Fitting a nanobody to a DUF5659 domain

A cysteine on a strand, flanked by isoleucines and a lysine, lies at the heart of this site on a DUF5659 domain-containing protein from Thermodesulfobacteriota. The binder is a 119-residue nanobody. All structures here are computer models, and every outcome is a prediction drawn from them rather than a measurement.

Target: MEPQWLYTQLSIVAERLGIALLETNLKHEKPPVKSGICKIGRRYIVITDRQDPIEKRIDLLASCLKLHDLNHVYLLPKIRDFLDRQ

Starting nanobody: QVQLVESGGGLVQAGGSLRLSCAASGYTSGIAVMGWYRQAPGKERELVAGIIIIYNKTYYADSVKGRFTISRDNAKNTVYLQMNSLKPEDTAVYYCAANPLGYYPPDYWGQGTQVTVSS

Structure prediction before any mutation:
Amino acid sequence: MEPQWLYTQLSIVAERLGIALLETNLKHEKPPVKSGICKIGRRYIVITDRQDPIEKRIDLLASCLKLHDLNHVYLLPKIRDFLDRQ
Amino acid sequence: QVQLVESGGGLVQAGGSLRLSCAASGYTSGIAVMGWYRQAPGKERELVAGIIIIYNKTYYADSVKGRFTISRDNAKNTVYLQMNSLKPEDTAVYYCAANPLGYYPPDYWGQGTQVTVSS
Repeated sequence: MEPQWLYTQLSIVAERLGIALLETNLKHEKPPVKSGICKIGRRYIVITDRQDPIEKRIDLLASCLKLHDLNHVYLLPKIRDFLDRQ
Repeated sequence: QVQLVESGGGLVQAGGSLRLSCAASGYTSGIAVMGWYRQAPGKERELVAGIIIIYNKTYYADSVKGRFTISRDNAKNTVYLQMNSLKPEDTAVYYCAANPLGYYPPDYWGQGTQVTVSS
């Protein structure tokens, strides 16, 4: 499965779930901010570093998606299989 | 570790304004998100406004959009909540919260400041 395609599909699912996906250059922040998952109210936020390998960004986004009830969300079969294996 | 101190609460007439401040101290490295929550008697604590520090991106509850503005001091880990056009239903204890990044990062909470809006 092509990594950029996978990242794009996970990003679409995240948007439908109300997850904020924020991509930035974290090395320029003062004080430094790590990539990760945090929460404002009931909204999850994924903050990724554009300079990280795409596999790391995929894993982070997938971790956030798995915090949600996906049983009633339409997922492409490949995407559901991927998330189930994570 | 992180200590949050709210200020600026009080009694105000409907239509009035208040400005809340929240200063974060201690080990503040890695704080990515700060925000304001409120809790009225007999109700659950709810988000009022939040800000993602590195993007300066803000989020508001629908009930306060256009009336409340969250902002930060770029030089400090301090956020403000400007509350305009206050209504009696805004009466609550207002809490500052801060979220570092990480797995389900622990939320740090202030002690709360009372806001009372009279008719």

Numbering runs sequentially along each chain, not by an antibody scheme. Each variant is made from the baseline, the best design so far, and compared with it. Mutated residues always belong to the binder, and the partners they touch belong to the target.

Q: In CDR3, Pro100 grazes the target's Cys38, while Asp107 has no steady partner. Would Pro100Lys with Asp107Glu hurt the binder's grip?

A: No, the predicted grip improves, and both mutations enter the baseline. Lys100 only brushes Ile37 and Cys38, Glu107 has no steady partner either, and the binder's Leu101 loses Lys34. These contacts do not explain the gain.

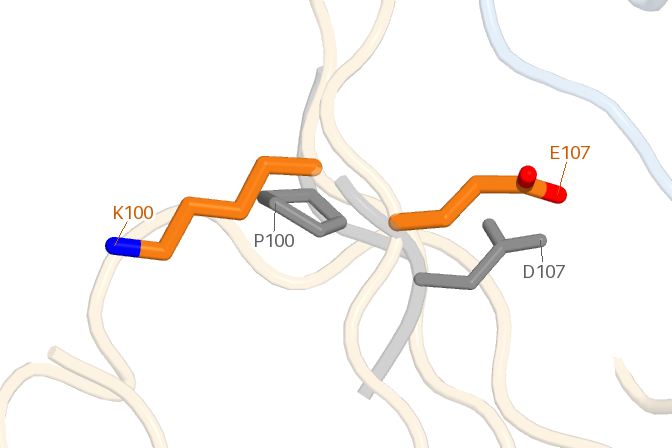
Pro100Lys and Asp107Glu, with old side chains gray and new ones orange; target residues, blue in close-ups, are too distant to appear here. These views use one predicted model apiece and draw its polar contacts as dashes; only those that persist from model to model count as bonds in the text.

Q: Also in CDR3, Tyr104 rests on the target's Leu67, and Pro106 makes no lasting contact. Where does Tyr104His with Pro106Tyr stand?

A: Ahead in predicted binding, so both are kept. His104 still meets Leu67, and Tyr106 has no steady partner. Nearby, the binder's Asn99 picks up a hydrogen bond to the Lys39 backbone, and its Pro105 adds Lys39 and Tyr44. The pair may help indirectly by settling the loop.

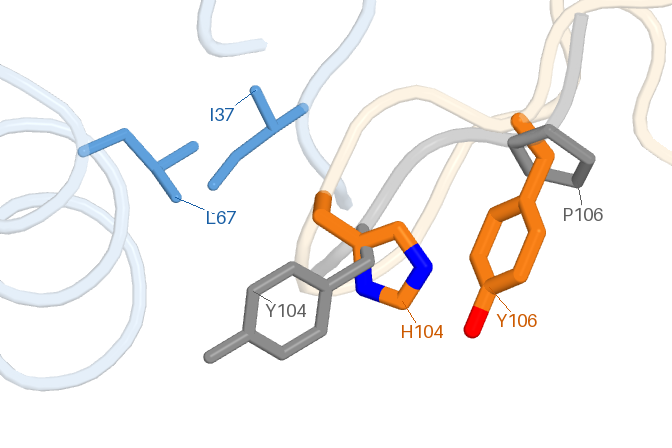
Tyr104His and Pro106Tyr with target Ile37 and Leu67.

Q: Pro105 in CDR3 now lies against the target's Ile37, Cys38, Lys39 and Tyr44. Does binding survive Pro105Met intact?

A: No, it weakens in the model. Methionine keeps three partners but misses Ile37, and the hydrogen bond from the binder's Asn99 disappears. A long, flexible side chain may sit less well here than a compact ring.

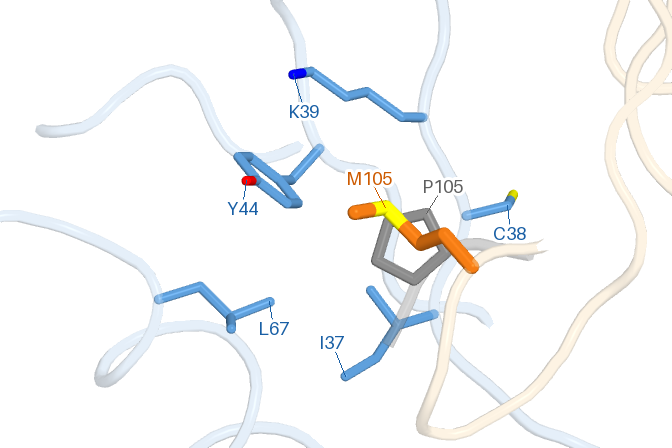
Pro105Met with target Ile37, Cys38, Lys39 and Tyr44.

Q: Ile52 in CDR2 touches the target's Ile45, and Gly102 in CDR3 shares a backbone hydrogen bond with Ile37. Can Ile52Ser with Gly102Arg be regarded as beneficial?

A: No, it is predicted to be detrimental. Arg102 preserves the backbone bond, but Ser52 has no steady contact. Lost hydrophobic packing is a plausible cause, though the arginine may contribute.

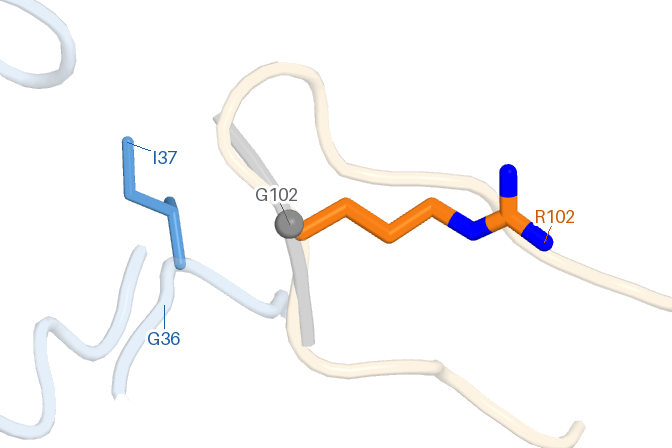
Gly102Arg with target Gly36 and Ile37.

Q: In CDR3, Asn99 touches the target's Cys38 and Lys39 and bonds to the Lys39 backbone, while Leu101 nestles against Gly36, Ile37, Cys38 and Ile47. Would Asn99Trp with Leu101Trp hurt the grip?

A: Yes, predicted binding falls sharply, and the model cannot place the binder reliably. Two large rings probably overcrowd this close-fitting stretch, but their effects cannot be separated.

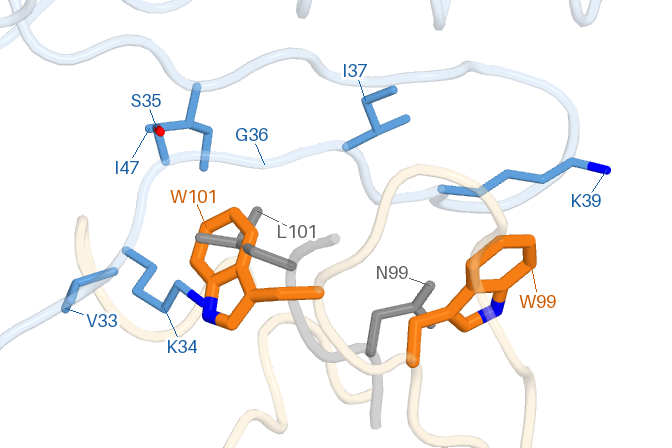
Leu101Trp and Asn99Trp with target residues including Gly36, Ile37, Lys39 and Ile47.

Q: Where does Pro105Leu stand, replacing the proline that meets the target's Ile37, Cys38, Lys39 and Tyr44?

A: About level in predicted binding, so the baseline stays. Leucine keeps all but Ile37, and the binder's Tyr103 gains Asp59. Methionine also missed Ile37, so leucine's shorter, branched shape may be what makes it acceptable.

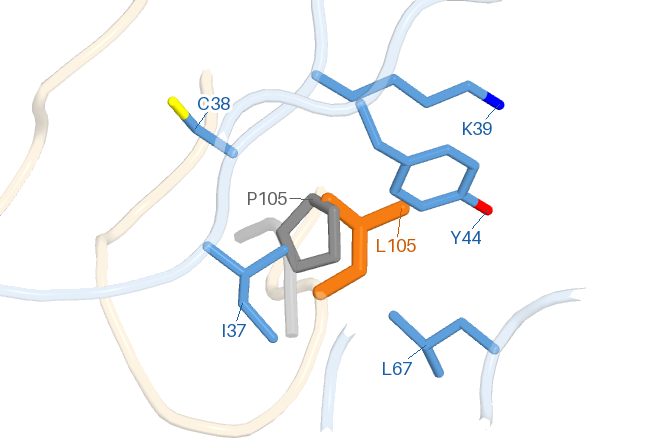
Pro105Leu with target Ile37, Cys38, Lys39 and Tyr44.

Q: In CDR2, Ile51 only skims the target's Ile40, and Tyr55 lies on Leu22 and Thr24. Does binding survive Ile51Gly with Tyr55Arg intact?

A: Yes, it is computed to be about the same, and the baseline stands. Gly51 still skims Ile40, Arg55 keeps only Leu22, and the binder's Val33 loses Cys38. Arginine's long carbon chain may partly substitute for the ring.

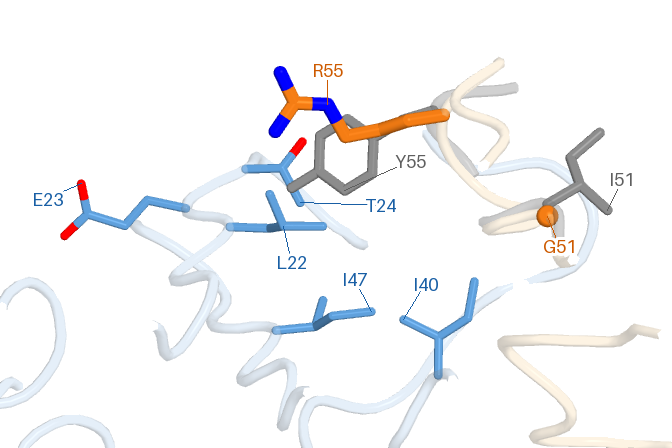
Tyr55Arg and Ile51Gly with target residues including Leu22, Thr24 and Ile40.

Q: Tyr59 in CDR2 leans on the target's Ile40, and Pro105 on Ile37, Cys38, Lys39 and Tyr44. Is Tyr59Ser with Pro105Ile beneficial?

A: No, it makes little predicted difference and is not kept. Ser59 hardly reaches Ile40, while Ile105 trades Ile37 for Leu67. Both mutations may be harmless, or one may offset the other.

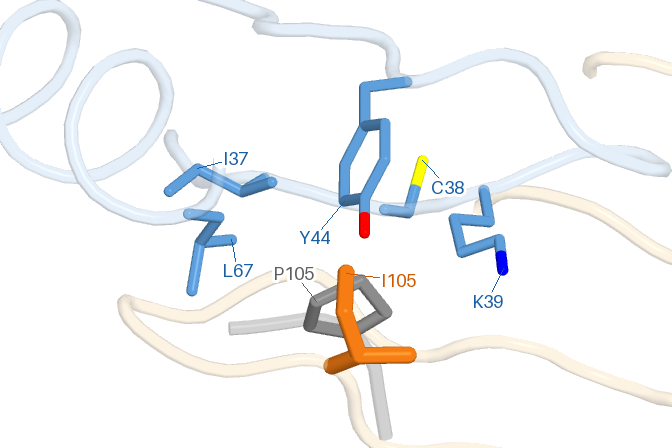
Pro105Ile with target Ile37, Cys38, Lys39, Tyr44 and Leu67.

Q: Would Pro105Phe, replacing the same proline beside the target's Ile37, Cys38, Lys39 and Tyr44, hurt the grip?

A: Yes, binding is expected to weaken. Phenylalanine retains only Cys38 and Lys39. A larger residue making fewer contacts suggests a ring that does not fit the space.

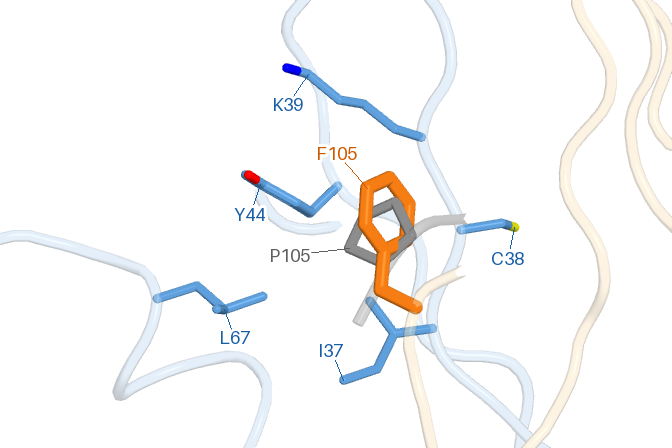
Pro105Phe with target Ile37, Cys38, Lys39 and Tyr44.

Q: Val33 in the binder's CDR1 touches the target's Cys38 and Ile40, and Tyr103 in CDR3 touches the helical Leu60. Where does Val33Leu with Tyr103Gln stand?

A: Behind the baseline, by prediction. Leu33 keeps both partners, while Gln103 exchanges Leu60 for a hydrogen bond to Ser63. That bond may not repay the lost aromatic packing, or the larger leucine may crowd its neighbors.

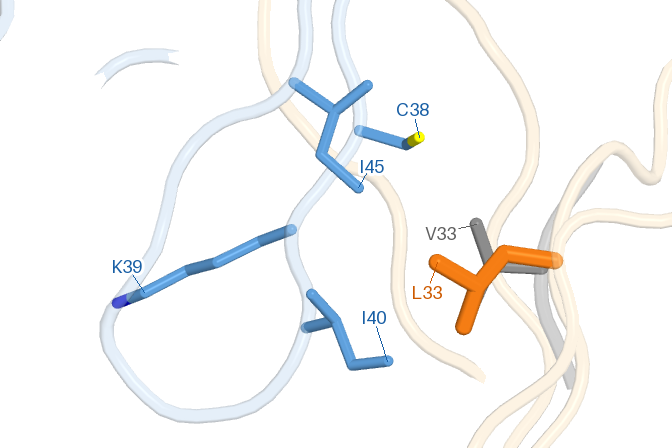
Val33Leu with target Cys38, Lys39, Ile40 and Ile45.

Q: Asn99 sits against the target's Cys38 and Lys39, hydrogen bonding to the latter's backbone. Does binding survive Asn99Leu intact?

A: No, modelled binding weakens greatly. Leucine is similar in size, but its side chain cannot hydrogen bond, and it only grazes both residues. The binder's Pro105 also loses Lys39 and Tyr44, and its framework Glu44 loses a salt bridge to Arg42. The polar link probably anchors more than one residue.

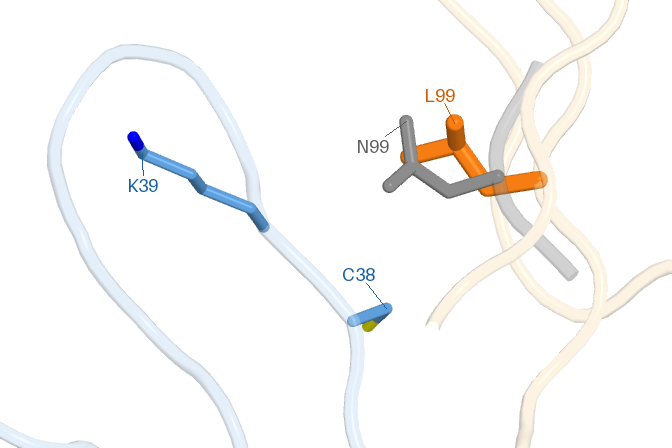
Asn99Leu with target Cys38 and Lys39.

Q: Asn99 holds the target's Cys38 and Lys39, and Leu101 covers Gly36, Ile37, Cys38 and Ile47. Can Asn99Glu with Leu101Gln be regarded as beneficial?

A: No, the computed effect is detrimental. Glu99 still bonds to the Lys39 backbone, and Gln101 bonds to that of Lys34, but neither packs against Cys38, and the Ile47 contact is gone. Hydrogen bonds seemingly do not replace this nonpolar packing, though neither mutation can be singled out.

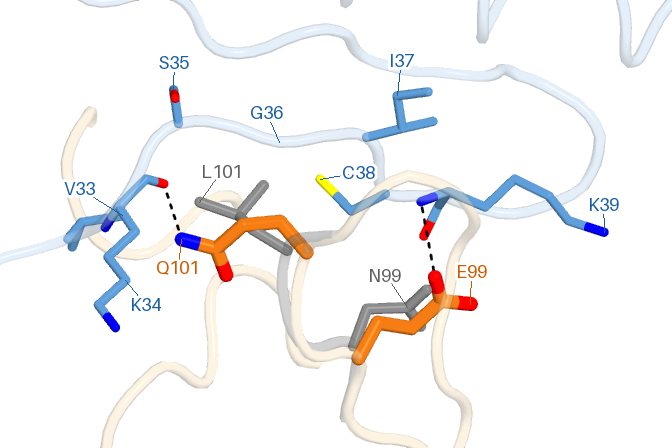
Leu101Gln and Asn99Glu with the target stretch from Val33 to Lys39.

Q: Would Asn99Gln hurt the grip, given the asparagine's packing on the target's Cys38 and Lys39 and its bond to the Lys39 backbone?

A: No, predicted binding improves, and this becomes the baseline. Glutamine keeps all those interactions. The binder's Tyr103 gains Asp59, although its Ile54, Leu101 and Pro105 each shed a partner. One extra methylene may let the same amide reach the backbone more comfortably.

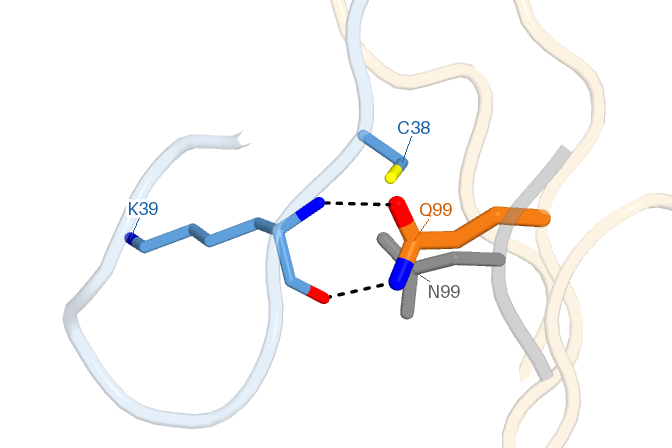
Asn99Gln with target Cys38 and Lys39.

Q: Tyr55 rests on the target's Leu22 and Thr24, while Gln99 touches Cys38 and Lys39 and bonds to the Lys39 backbone. Where does Tyr55Asn with Gln99Tyr stand?

A: Far behind in predicted binding. Asn55 scarcely meets Leu22, and Tyr99 touches Lys39 but loses both the hydrogen bond and Cys38. The damage at 99 echoes the leucine result, although lost packing at 55 may add to it.

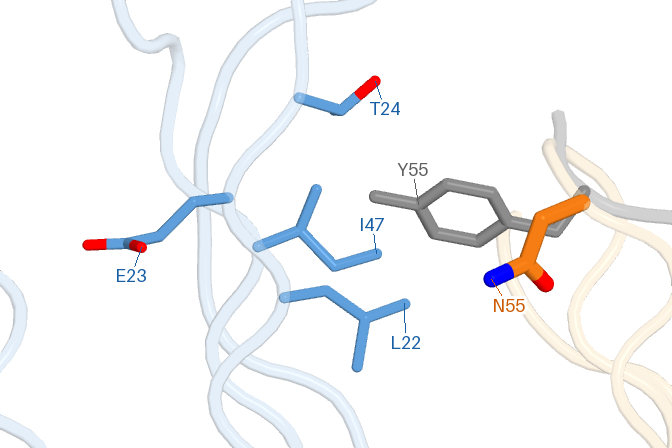
Tyr55Asn with target Leu22, Glu23, Thr24 and Ile47.

Q: Ile54 in CDR2 contacts the target's Glu29 and Val33, and Gly102 bonds to Ile37, backbone to backbone. Does binding survive Ile54Pro with Gly102Ile intact?

A: No, it is predicted to weaken. Both positions keep their partners, while the binder's Tyr103 loses Ser63 and its Pro105 gains Lys39. The contacts explain little, but either mutation could restrict its loop's shape.

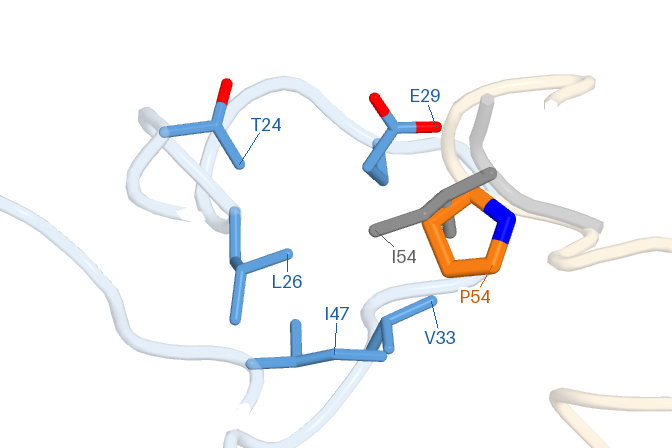
Ile54Pro with target residues including Glu29, Val33 and Ile47.

Q: With Gln99 in place, Pro105 touches the target's Ile37, Cys38 and Tyr44. Is Pro105Met beneficial in this setting?

A: No, it is strongly detrimental in the model. Methionine keeps all three partners and adds Lys39, while the binder's Leu101 loses Ser35. Contacts alone do not account for this, and Ile37 cannot be the common cause of methionine's two setbacks. A poor fit of the long chain is more plausible.

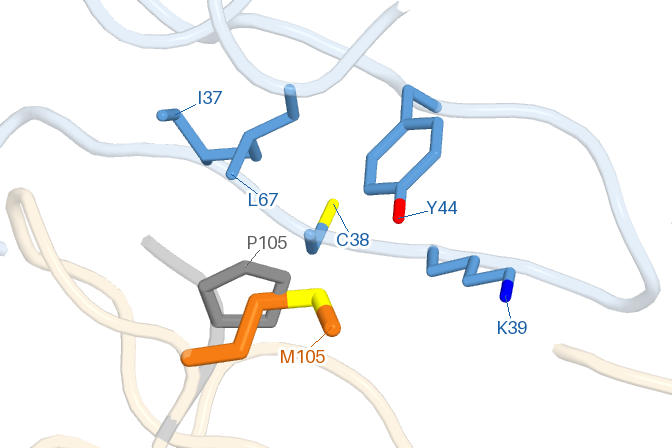
Pro105Met with target Ile37, Cys38, Lys39, Tyr44 and Leu67.

The best design overall carries Asn99Gln, Pro100Lys, Tyr104His, Pro106Tyr and Asp107Glu, all in CDR3. It is predicted to bind far better than the start, with moderate confidence in the modelled interface.

Final nanobody: QVQLVESGGGLVQAGGSLRLSCAASGYTSGIAVMGWYRQAPGKERELVAGIIIIYNKTYYADSVKGRFTISRDNAKNTVYLQMNSLKPEDTAVYYCAAQKLGYHPYEYWGQGTQVTVSS

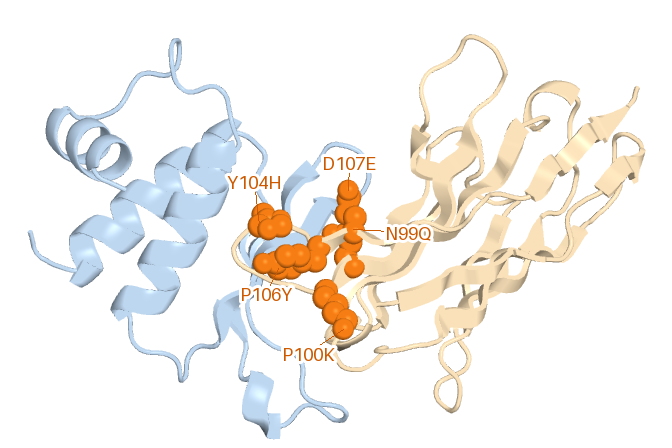
The final complex, with the target pale blue, the binder pale orange and side chains that differ from the start as orange spheres.

What does this target want? The predictions favor a binder that follows the target strand from Gly36 to Ile40, bonding to its backbone and covering its nonpolar side chains. The clearest preference is at binder position 99: an amide, ideally glutamine, that reaches the Lys39 backbone and packs against Cys38. Position 105 favors proline, with leucine and perhaps isoleucine tolerated.

Paired mutations suggest, less firmly, keeping Leu101 against the target's Cys38 and Ile47, Gly102 along Ile37, Ile52 against Ile45, and Tyr103 on the helix at Leu60. The binder's Val33 and framework Leu47 cover Ile40, while its Tyr37 and Glu44 engage Gly41 and Arg42; these framework contacts remain untested.

The predictions argue against leucine or large rings at 99, methionine or phenylalanine at 105, and probably against trading hydrophobic packing for polar side chains at 52, 101 and 103.